# Reading a nanobody interface on an archaeal OB domain

The target is an OB domain-containing protein from Archaea. Its binding site consists mostly of β-strands, with neighboring loops and a little helix.

Target sequence: MPEVKQRTNSPNENRTKSILAAMRDGPKTNDETAPRQKVSELVPGKVVQRLELVVLRRYPRRLVNSKSYTGPIAAACGKDETGIVGIVLWADDVTKVRSGDIIRIENGWCRRRDGQLVVSTGRCGTVTVLDR

Starting nanobody (VHH) sequence: QVQLQESGGGLVQPGGSLRLSCAASGFTFSDYRMSWVRQAPGEGREWVSDISQDGNERFYADSVKGRFTIARDNVKNTLYLLMDSLKSDDTAVYYCARAKGSFLFLFGIYDHWGQGTQVTVSS

Folding the sequences together gives this model.
């Protein structure tokens, strides 16, 4: 999440509304996989089409009770060869992703929070565990 | 200067209840997320619960969900932790903490801490 108001995040999220709508449709695809982006190329407010990271640490899950979301959330820290990025995990992805995993985020989005670059799936994106 | 002062700890039997309070001063309380973190003897700190600035987003560790309730009163500048169905594993010093920023709290990063209040659950 989720500073819902100006951006926002996950709600939901936020932020908000136009970003979520854009990601609902996703990047156009053909028979090819979308090009892999690198952490150093990410721009806050833009779609994250395909990003692959090693999960350095998955922080303990937190059970959220709010109007916009009830369920688990967890932060994680991930990297590729160009940098380190924060990750927000929602719902089943919290259970799916563990420290040491190699993951792929597709059709997500990126923003800056507390000076930290952060990626998340948002409403329409996915996280896939590629290797454990 | 920022001050956080916890109170309400004590000795209680298993199954009992306590209400912890944290009086805040020296900053605009309603602008900050607040957290409870506990530390059992000989162990590291364990995050317990967070609450958003307006009180509408509440977060709990698995170990306390359904038993503990976090609340805040932005008029009285006070954070609360209502603890029910206490177990021996809840024995710890409970700290009130002010969250740094809107995101870093998920990483356990806080910029101010209270002195703590002892909770002991024993038969």
């Amino acid at each position: 999440m989720p500073e819902v108001k100006q951006r926002t995040n996950s709600p939901n999220e936020n932020r908000t509304k136009s970003i979520l709508a854009a990601m609902r449709d996703g990047p156009k695809t053909n028979d090819e996989t979308a090009p892999r982006q690198k952490v150093s190329e990410l721009v806050p407010g833009k779609v994250v089409q395909r990003l692959e990271l090693v999960v350095l640490r998955r922080y303990p899950r937190r059970l959220v009770n709010s109007k916009s979301y009830t369920g688990p959330i967890a932060a994680a820290c991930g990297k590729d060869e160009t940098g380190i990025v924060g990750i927000v995990l929602w719902a089943d992805d919290v259970t799916k992703v563990r420290s040491g995993d190699i993951i792929r985020i597709e059709n997500g989005w990126c923003r800056r929070r507390d000076g930290q670059l952060v990626v998340s799936t948002g409403r329409c994106g996915t996280v896939t565990v590629l290797d454990r | 200067q920022v001050q956080l002062q916890e109170s309400g700890g004590g000795l209680v039997q298993p199954g009992g209840s306590l209400r912890l309070s944290c009086a805040a001063s020296g900053f605009t309380f309603s602008d900050y997320r607040m957290s409870w973190v506990r530390q059992a003897p000989g162990e590291g700190r364990e995050w317990v619960s967070d609450i958003s600035q307006d009180g509408n987003e509440r977060f709990y560790a698995d170990s306390v969900k359904g038993r503990f309730t976090i609340a805040r009163d932005n008029v009285k500048n006070t954070l609360y932790l209502l603890m029910d169905s206490l177990k021996s594993d809840d024995t710890a010093v409970y700290y009130c903490a002010r969250a740094k920023g809107s995101f870093l709290f998920l990483f356990g990063i806080y910029d101010h801490w209270g002195q703590g209040t002892q909770v002991t659950v024993s038969s």

The binder's CDR2 and adjoining framework lie along target R61 to S66, while CDR3 reaches target Y59, A75, V88 and the loop at D114. Numbering is sequential along each chain, not an antibody scheme.

All structures and binding effects here come from computation rather than measurement. Each round compares one replacement in the binder with the incumbent, the best design so far.

## Round 1: R58Q

In the presence of R58Q, predicted binding appears enhanced. Both residues at this CDR2 position pair their backbone with that of target N65, and glutamine adds another hydrogen bond to N65. The gain could reflect that bond or the removal of a long, positive side chain. R58Q is carried forward.

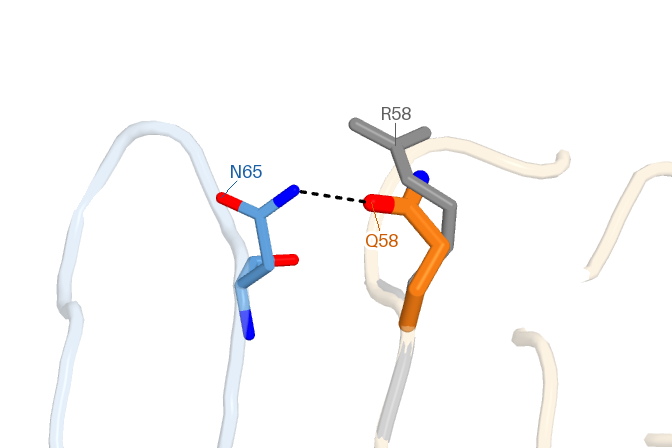
R58Q beside target N65, with the old binder laid onto the new pose, the old side chain gray, the new one orange and the target blue. These views use one predicted model apiece and draw its polar contacts as dashes; the discussion ignores those that don't recur across predictions.

## Round 2: Y32R

For Y32R, the computed verdict is neutral. Neither residue at this CDR1 position keeps a steady contact with the target, which may explain the tolerance. Binder L106 loses its contact with target A75 at no evident cost. The incumbent stays.

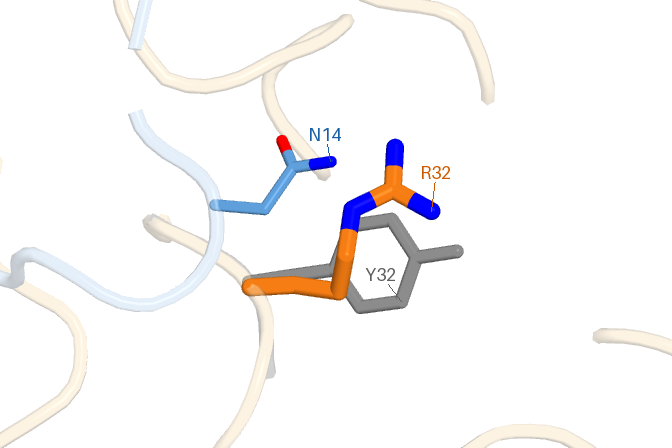
Y32R with target N14.

## Round 3: L106F

Modelling L106F suggests poorer binding. In CDR3, leucine rests against target R62 and A75, whereas phenylalanine keeps only R62. The pose shifts, and binder F59 loses touch with target R62. The larger ring probably fits this space less well, and leucine stays.

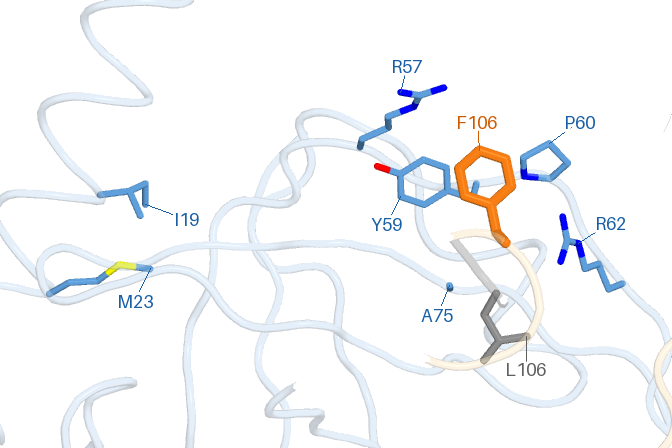
L106F among target residues including I19, Y59, R62 and A75.

## Round 4: Q58T

Relative to the incumbent, Q58T makes the predicted interaction neither stronger nor weaker. Threonine keeps the backbone pairing with target N65 but lacks the extra hydrogen bond. That bond therefore looks dispensable, and the gain in round 1 may owe more to removing arginine. Q58 is retained.

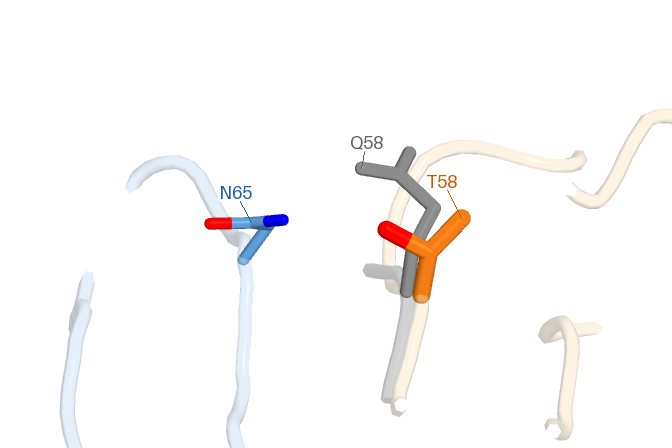
Q58T beside target N65.

## Round 5: E57R

E57R appears strongly detrimental to predicted binding. In the incumbent, this CDR2 glutamate hydrogen-bonds to target S18 and lies against L20 and S66. With arginine, the binder cannot be placed reliably. Greater length or reversed charge could be responsible, and E57 stays.

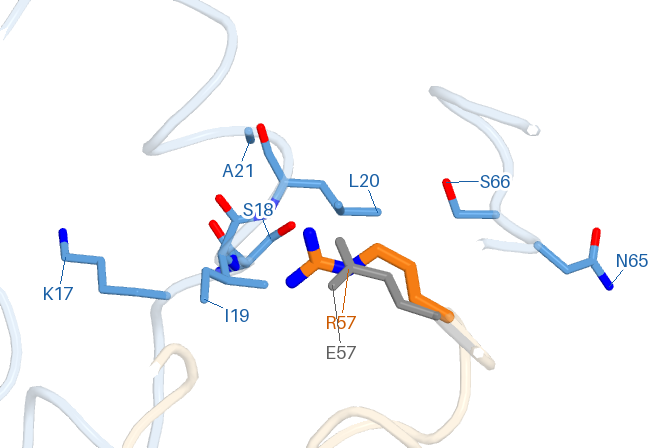
E57R laid onto the earlier design's pose, near target S18, L20 and S66.

## Round 6: F105M

The binder with F105M is expected to bind far less avidly than the incumbent. This CDR3 position keeps its backbone hydrogen bond to target R62, but methionine loses the ring's contact with target I19. Binder F103 gains contacts with target G86 and D114 without making up the loss. A broad ring seems to cover nonpolar I19 better than a flexible chain does, and F105 stays.

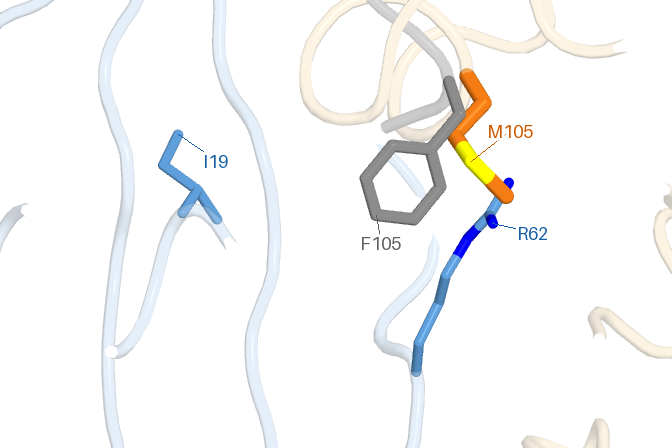
F105M with target I19 and R62.

## Round 7: E57N

With E57N present, predicted binding appears greatly diminished. Asparagine still touches target S66 but loses S18 and L20, and binder F59 parts from target R62. Since both a shorter neutral residue and a longer positive one fare badly, the position probably needs glutamate's reach, its charge or both. The incumbent stands.

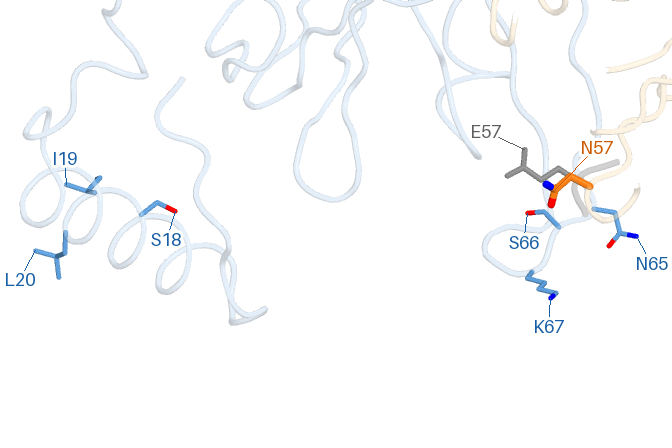
E57N near target S18, L20 and S66.

## Round 8: S102E

Looking at S102E, the computed verdict is favorable. Serine and glutamate at this CDR3 position both make a backbone hydrogen bond to target D114, while elsewhere binder L106 loses target A75. These contacts do not explain the gain. S102E joins R58Q in the incumbent.

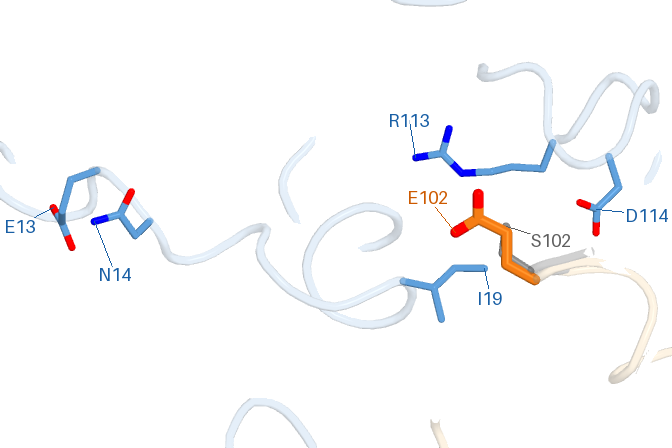
S102E with target E13, N14, I19, R113 and D114.

## Round 9: F107M

Modelling F107M suggests better binding. Phenylalanine at this CDR3 position touches target Y59 and A75, while methionine touches only Y59. Binder F103 now reaches target A75, G86 and I87, giving up R113, and binder D62 stops packing against target R61 but keeps their salt bridge.

The slimmer side chain plausibly lets F103 settle against the strands, so a residue may help by yielding space to a neighbor. F107M is carried forward.

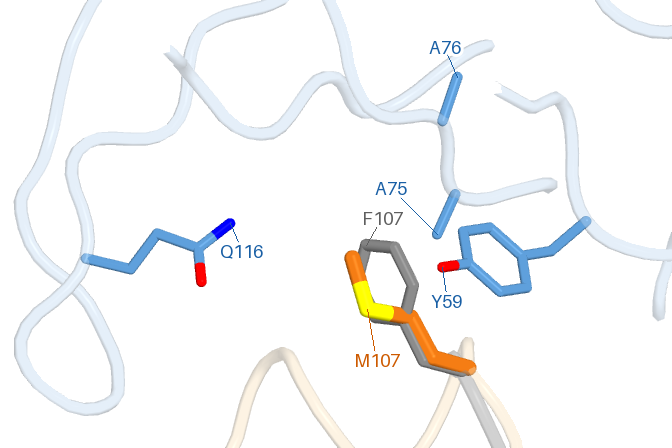
F107M near target Y59, A75, A76 and Q116, with the old binder laid onto the new pose.

## Round 10: E102K

Relative to the incumbent, E102K makes the predicted interaction much weaker. Lysine loses the backbone hydrogen bond to target D114 and finds no lasting contact. The pose shifts, and the disruption reaches CDR2: binder E57 loses target S18 and L20, and binder Q58 loses its extra bond to target N65. Positive charge may be poorly tolerated here, and E102 stays.

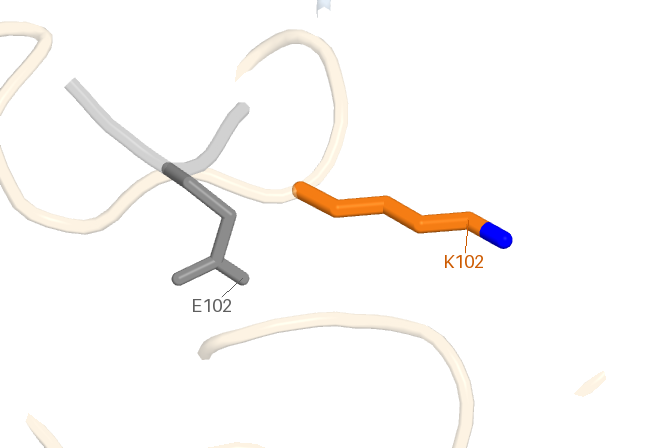
E102K with the old binder laid onto the new pose and no target residue near enough to draw.

## Round 11: L106Y

L106Y appears severely detrimental to modelled binding. In the current incumbent, leucine nestles against target I19, I73 and A75, all nonpolar. Tyrosine yields no dependable pose. Its bulk probably crowds the patch, as suspected for phenylalanine, and burying a hydroxyl could add a penalty. L106 stays.

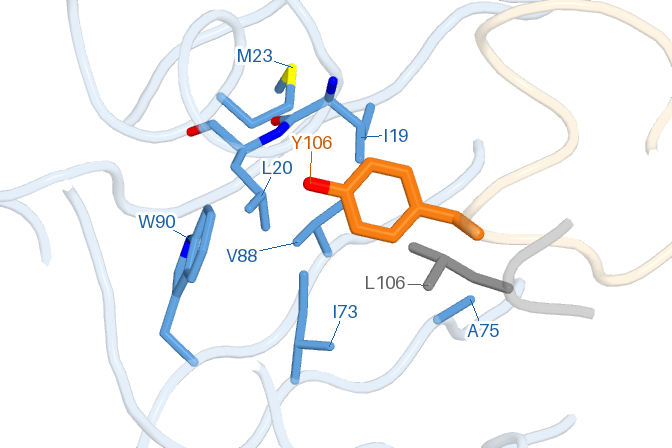
L106Y laid onto the earlier design's pose, among target residues including I19, I73 and A75.

## Round 12: L106I

The binder with L106I is predicted to bind far less avidly than the incumbent. Its placement is too uncertain to tell whether leucine's contacts with target I19, I73 and A75 survive. Isoleucine matches leucine in size but branches closer to the backbone, so shape seems to matter as well as hydrophobicity. Leucine is kept.

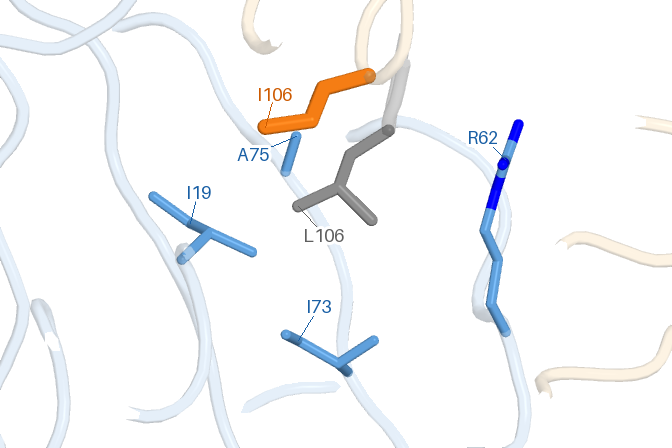
L106I laid onto the earlier design's pose, with target I19, R62, I73 and A75.

## Round 13: E102S

In the presence of E102S, predicted binding appears essentially unaffected. The backbone hydrogen bond to target D114 persists. This reverses round 8 without a matching loss, perhaps because F107M has since changed the setting, so glutamate's advantage over serine is uncertain. The incumbent keeps E102.

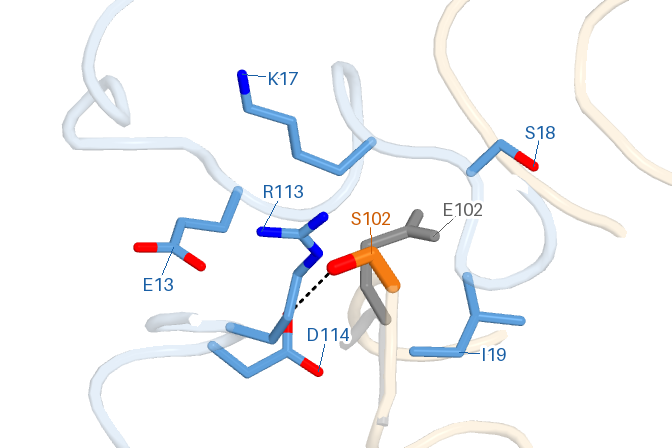
E102S near target S18, I19, R113 and D114.

## Round 14: R33T

For R33T, the computed verdict is unfavorable. This CDR1 arginine only grazes target S18 and I19, and threonine just brushes I19. Binder F103 loses target I19, while binder S52, E57 and L106 gain packing against target I19, S18 and M23, respectively. Arginine may support the arrangement around I19 indirectly, though the contacts give no clear explanation. R33 stays.

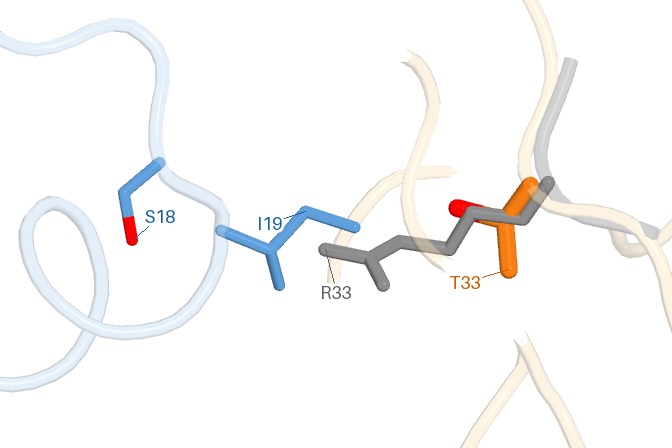
R33T beside target S18 and I19.

## Round 15: F103T

Modelling F103T suggests much poorer binding. This CDR3 phenylalanine contacts target I19, A75, G86, I87, V88, Q116 and V118, and makes a backbone hydrogen bond to D114. With threonine, no convincing complex emerges. A small polar side chain presumably cannot fill this largely nonpolar space, and F103 is retained.

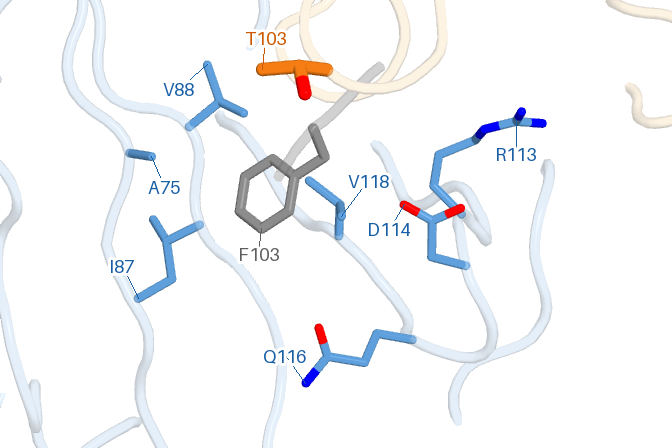
F103T among target residues including A75, I87, V88, D114 and V118.

## What this target wants from a binder

The best design overall carries R58Q/S102E/F107M. It is predicted to bind far better than the start, with a confidently modelled interface.

Final sequence: QVQLQESGGGLVQPGGSLRLSCAASGFTFSDYRMSWVRQAPGEGREWVSDISQDGNEQFYADSVKGRFTIARDNVKNTLYLLMDSLKSDDTAVYYCARAKGEFLFLMGIYDHWGQGTQVTVSS

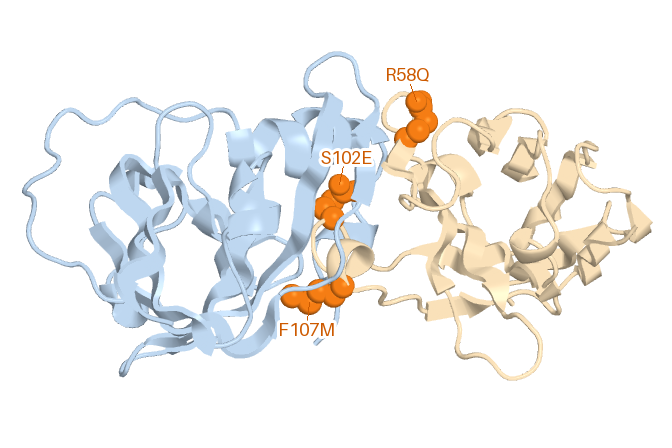
The final complex, with the target pale blue, the binder pale orange and the side chains of R58Q/S102E/F107M as orange spheres.

The predictions favor a closely fitted hydrophobic CDR3. They prefer phenylalanine at binder position 103 against the target's strands, phenylalanine at 105 over target I19, and leucine at 106 against target I19, I73 and A75. At binder position 107, flexible methionine does better than phenylalanine.

On the polar side, they favor binder E57 beside target S18, glutamine or threonine at binder position 58, glutamate or serine at 102, and arginine over threonine at 33. Backbone hydrogen bonds tie binder Q58 and Y60 to target N65 and L63, and binder residues 102 to 104 to target D114. Binder D50 and D62 form salt bridges with target R62 and R61, and binder W47 and F59 add packing, though these four are not varied.

The predictions argue against positive side chains at binder positions 57, 58 and 102, asparagine at 57, removing the rings at 103 or 105, and an aromatic ring or even isoleucine at 106.